# A helical minibinder against bacterial ferredoxin

The starting design was an 84-residue minibinder that rested its first and third helices against a bacterial ferredoxin. All structures and effects described here were predicted, and none came from a binding measurement.

Target sequence: MADKTKRLPDNVAGKYYVDEGCIGCNLCVNTAPTVFAMNADEKAYVKKQPEPGELQDVQAALESCPVSAIGDDGT

Starting design: SSEAREFLEIVERLWRAKRRQFEKLERKGARNARRLRREFDRKMRRVRRLAERGDDRRARRELRRVIREFNRAMTEAMREASRG

On binder helix 1, Ile10, Arg13 and Leu14 gathered around the target loop containing Pro66, while Leu14, Ala17, Lys18 and Gln21 surrounded target Leu27. On helix 3, Ile67, Asn71 and Met78 met target Ile23, Asn26 and Asn30, respectively. Each variant introduced mutations into the best design so far and was compared with it.

## Arg13Lys/Phe40Leu/Met78Gln/Arg79Glu

Predicted binding was essentially unchanged, and the starting design was kept. Binder Arg13 had hydrogen-bonded to target Ser68 and the backbone of Glu63, Cys65 and Pro66. Lysine kept the Glu63 and Cys65 bonds and lay against Ser64 through Pro66, suggesting that either cation suited this loop. Binder Gln78 only grazed target Asn30, and positions 40 and 79 made no lasting contact.

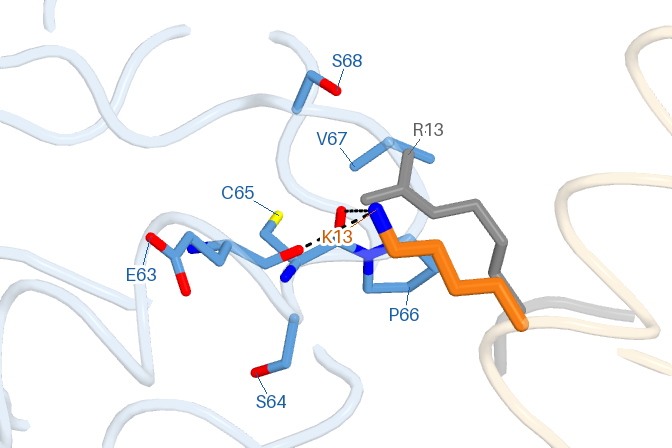
Arg13Lys, with the old side chain gray, the new one orange and target Glu63 through Ser68 blue. Each close-up shows one of several predicted models, with close polar atoms joined by dashes; some don't hold up in repeat predictions, and the text doesn't count them.

## Gln21Asn/Asn71Leu

This pair was predicted to weaken binding greatly and was dropped. Binder Gln21 had hydrogen-bonded to target Asn30, and binder Asn71 to the backbone of target Gly24. The variant could not be placed reliably, but asparagine's shorter reach and leucine's nonpolar side chain may have cost those bonds.

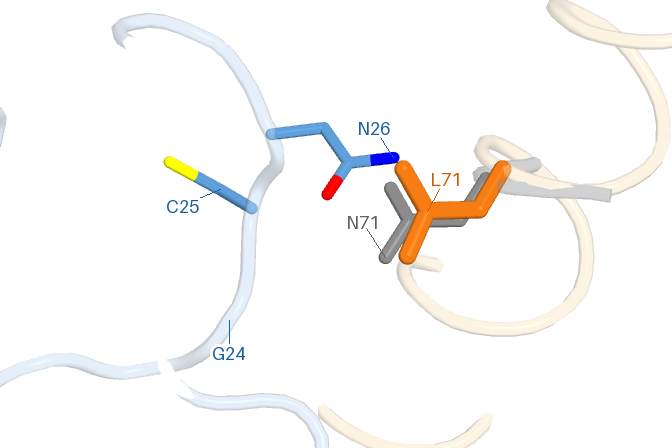
Asn71Leu, overlaid on the earlier design's pose, beside target Gly24, Cys25 and Asn26.

## Arg13Lys/Ala17His

The computed effect was about neutral, so the starting design stayed. Binder Lys13 behaved as before. His17 kept alanine's contact with target Leu27 and also reached target Ser64, but the extra contact brought no evident net gain.

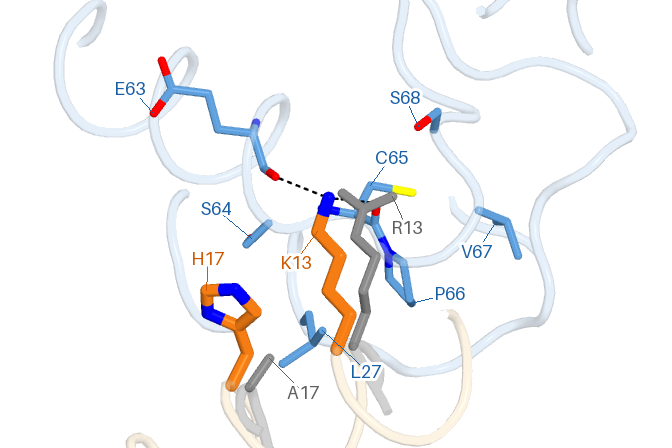
Arg13Lys/Ala17His with target Leu27 and Glu63 through Ser68.

## Arg13Lys/Ala17Leu/Val66Ala/Met78Gln

This variant was predicted to bind worse and was set aside. Binder Leu17 touched target Leu27 and Ser64, and binder Gln78 hydrogen-bonded to target Asn30, but Lys13 lacked its bond to target Cys65. Since Arg13Lys and Met78Gln had appeared in a neutral variant, the other mutations were likelier causes. Leucine may have shifted the nearby lysine, or Val66Ala, which had no steady contact with the target, may have loosened the binder's own packing.

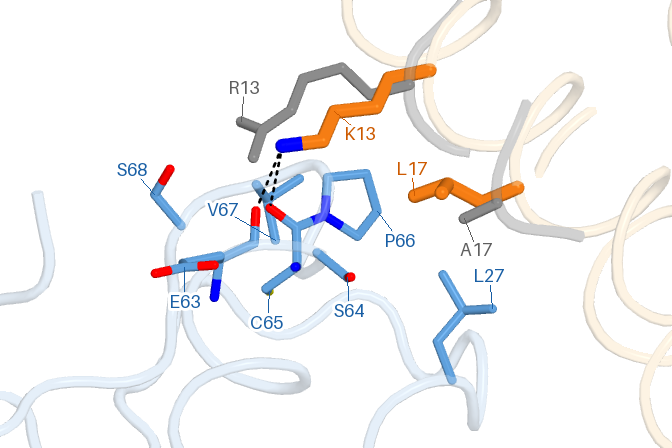
Arg13Lys/Ala17Leu with target Leu27 and Glu63 through Ser68.

## Arg13Glu/Ala17Asp

Predicted binding was sharply reduced, and the pair was discarded. No dependable pose emerged. Glutamate cannot donate the hydrogen bonds that arginine had offered the target backbone, and aspartate would put a charge against hydrophobic target Leu27. Repulsion from target Glu63 may also have contributed.

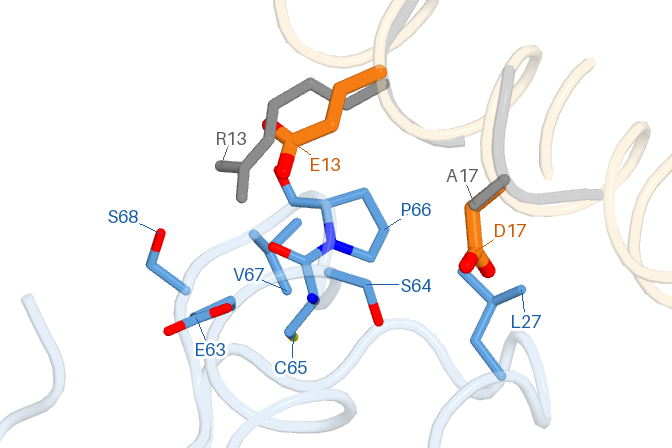
Arg13Glu/Ala17Asp, overlaid on the earlier design's pose, with target Leu27 and Glu63 through Ser68.

## Leu14Ala/Lys18Ala/Gln21Met/Met78Leu

These mutations were expected to hurt badly and were not kept. Binder Leu14 had bridged target Cys25, Leu27 and Pro66, while binder Lys18 had hydrogen-bonded to the Cys25 backbone. Alanines would probably lose much of this, and the other two mutations altered both partners of target Asn30. The pose was uncertain, and no single cause could be separated.

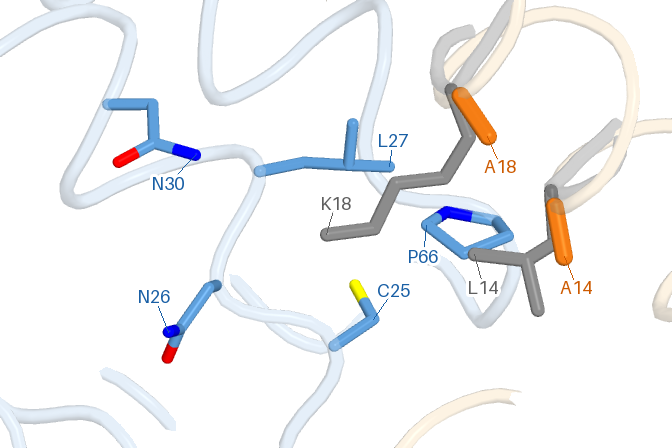
Leu14Ala/Lys18Ala, overlaid on the earlier design's pose, with target Cys25, Asn26, Leu27, Asn30 and Pro66.

## Ile10Thr/Lys18Tyr

The combination was computed to be highly unfavorable, leaving the starting design in place. Binder Ile10 had covered target Pro66 and Val67, a nonpolar patch probably less suited to the smaller, polar threonine. Tyrosine may also have been too rigid to reproduce lysine's bond to target Cys25, though no trustworthy pose was available to show this.

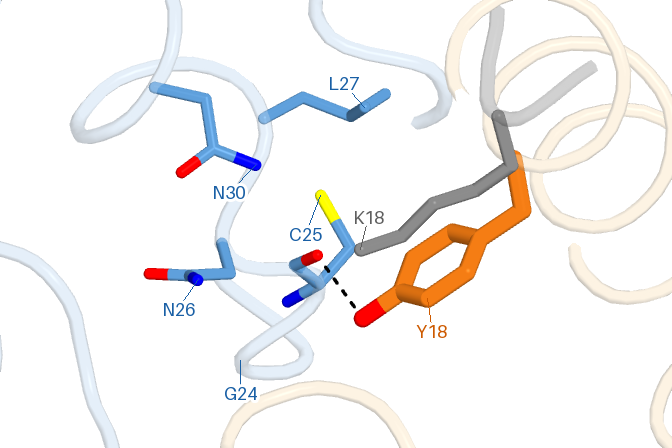
Lys18Tyr with target Gly24 through Leu27 and Asn30.

## Gln21Thr/Asn71Thr

The two threonines were predicted to weaken binding severely and were dropped. The binder's placement became unclear. Threonine can form hydrogen bonds, but its short, branched side chain probably could not reach target Asn30 and Gly24 as the amides had. It is also a poor helix former.

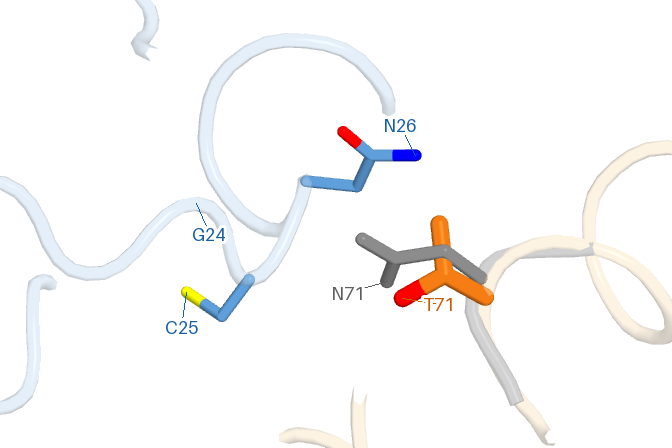
Asn71Thr, overlaid on the earlier design's pose, beside target Gly24, Cys25 and Asn26.

## Lys18Trp/Asn71Thr

Predicted binding fell steeply, and neither mutation was retained. The original side chains had hydrogen-bonded to the backbone of neighboring target residues, Cys25 and Gly24. Replacing both may have released that loop from the two binder helices at once, consistent with the lack of a settled pose.

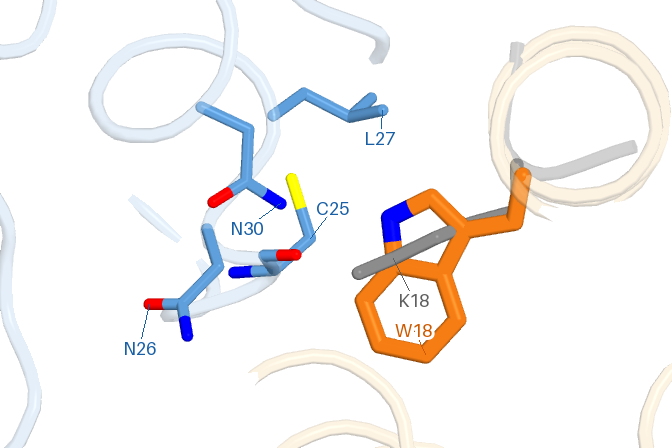
Lys18Trp, overlaid on the earlier design's pose, with target Cys25, Asn26, Leu27 and Asn30.

## Gln21Leu/Asn71Thr

This variant was predicted to bind far worse and was discarded. Its pose was unresolved. Leucine might still cover target Leu27, but could not replace glutamine's hydrogen bond to target Asn30. Every variant altering binder Asn71 had fared poorly, although each also changed another interface residue.

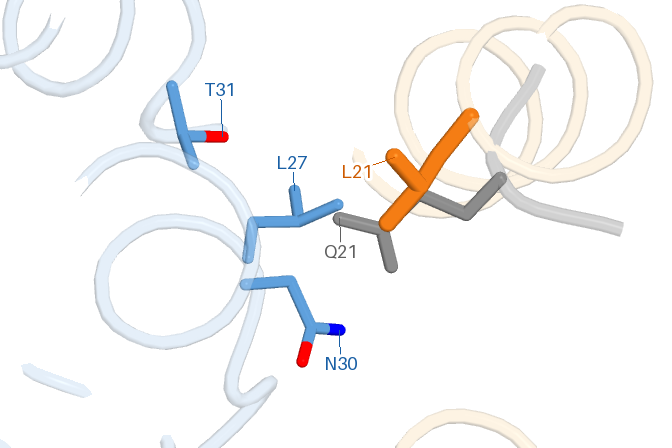
Gln21Leu with target Leu27, Asn30 and Thr31.

## Arg13Lys/Ala17Gly

Predicted binding improved, making this the best design so far. Binder Lys13 again bonded to the backbone of target Glu63 and Cys65, while Gly17 only brushed target Leu27. The neutral Arg13Lys/Ala17His variant differed only at position 17, so glycine was preferred to histidine alongside Lys13. The contacts did not explain why, particularly as glycine usually destabilizes helices.

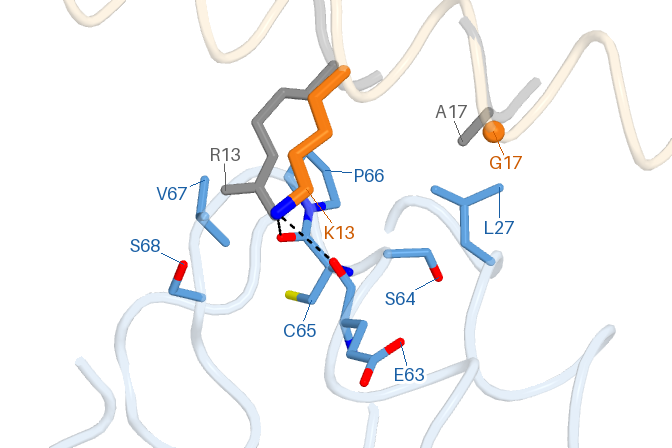
Arg13Lys/Ala17Gly with target Leu27 and Glu63 through Ser68.

## Lys13Trp/Leu14Val/Lys18Thr/Ile67Phe

Made on the new best design, this set was expected to hurt greatly and was not carried forward. No reliable pose was found. Both lysines that bonded to the target backbone were gone, valine shortened the reach toward target Leu27 and Pro66, and phenylalanine added bulk by target Ile23. Any of these could have contributed.

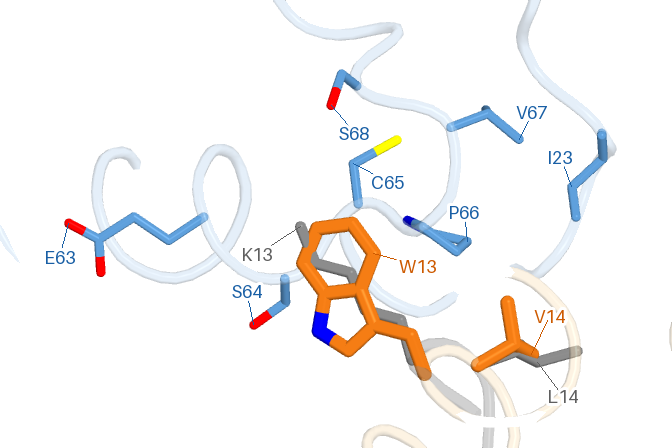
Lys13Trp/Leu14Val with target Ile23 and Glu63 through Ser68.

## Glu9Arg/Met74His/Met78Gln/Ser82Ala

Together these mutations were predicted to strengthen binding, and all were carried forward. Binder Met74 had scarcely reached target Asn30, whereas histidine lay against it and formed a hydrogen bond. Binder Gln78 largely gave up methionine's contact with that residue. A polar ring plausibly suited the target's amide, but His74 was never tested alone. Binder Arg9 and Ala82 made no steady contact, though they may have helped through attraction to the acidic target and helix stability, respectively.

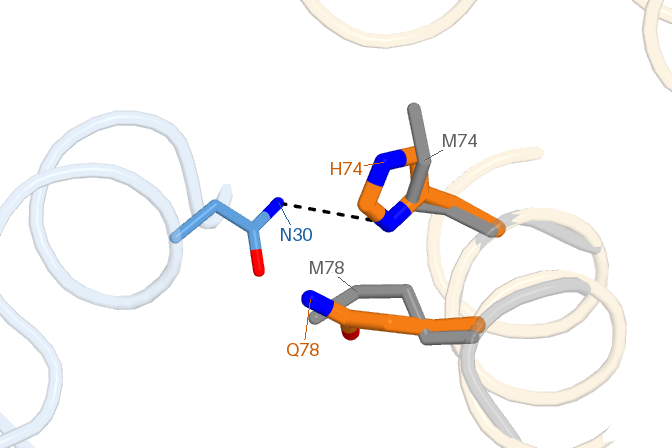
Met74His/Met78Gln beside target Asn30.

## Arg37Leu/Ala73Leu

This pair was computed to be favorable and gave the new best design so far. Neither binder position, 37 on helix 2 or 73 on helix 3, held onto the target before or after. Elsewhere, binder Gln21 gained a hydrogen bond to target Thr31. The leucines may have adjusted packing among the helices, but direct contacts did not account for the gain.

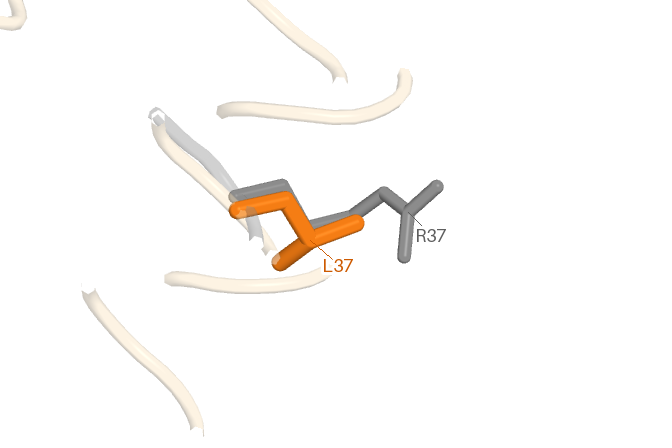
Arg37Leu, with no target residue close enough to be drawn.

## Gly17His/Lys18Ser

Predicted binding was reduced, so the pair was set aside. Binder His17 touched target Leu27 and Ser64, but Ser18 lost lysine's bond to target Cys25 and most of its contact with Leu27. Binder Ile67 and Phe70 gained contacts with target Cys25 and Leu27, respectively. This added packing apparently did not make up for losing the lysine, the glycine or both.

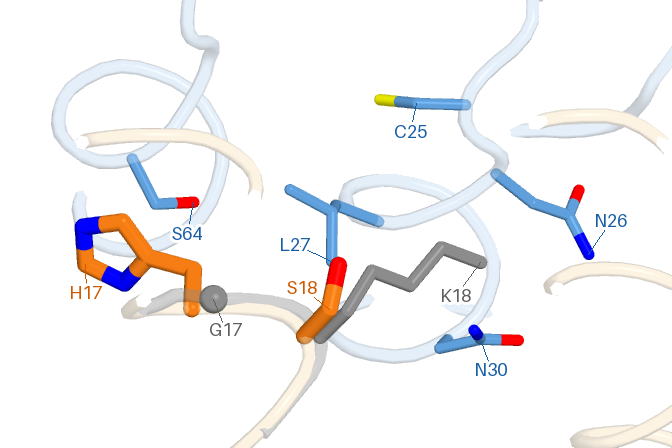
Gly17His/Lys18Ser with target Cys25, Asn26, Leu27, Asn30 and Ser64.

## Lys13Arg/Arg20Tyr

This variant was predicted to bind about equally well and was not adopted. Binder Arg13 recovered its bonds to target Ser68 and the Pro66 backbone, while Tyr20 lost arginine's faint contact with target Ser64. The result again suggested that either cation could serve at position 13.

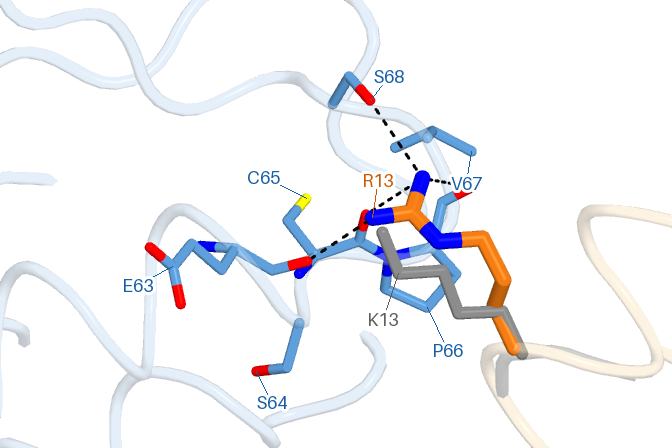
Lys13Arg with target Glu63 through Ser68.

## The final design

The best design overall carried Glu9Arg/Arg13Lys/Ala17Gly/Arg37Leu/Ala73Leu/Met74His/Met78Gln/Ser82Ala and was predicted to bind far better than the start.

Final sequence: SSEAREFLRIVEKLWRGKRRQFEKLERKGARNARRLLREFDRKMRRVRRLAERGDDRRARRELRRVIREFNRLHTEAQREAARG

In its confidently modelled interface, binder Gln21 hydrogen-bonded to target Asn30, Thr31 and the Leu27 backbone, and binder Arg68 formed a salt bridge with target Glu42. Binder His74 still rested on target Asn30, although their hydrogen bond was no longer evident.

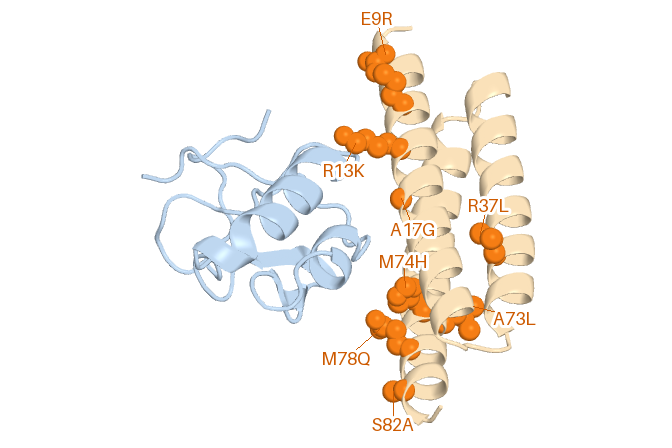
The final complex, with the target pale blue, the binder pale orange and side chains that differ from the start as orange spheres.

## What this target wants from a binder

The predictions favored aliphatic side chains at binder positions 10, 14 and 67, covering target Pro66, Val67, Cys25, Leu27 and Ile23. Around them, they favored hydrogen-bond donors that reached the target backbone: lysine or arginine at 13, lysine at 18 and asparagine at 71. Binder Gln21 and His74 engaged target Asn30, and binder Arg68 supplied a positive partner for target Glu42. Glycine at 17 and leucines at 37 and 73 were favored in the combinations tried.

The predictions argued against acidic residues at binder positions 13 and 17, smaller side chains at 10 and 14, short or aromatic replacements for Lys18, and changes to Gln21 and Asn71. Because all these mutations came in groups, the warnings apply more firmly to the combinations than to any one position.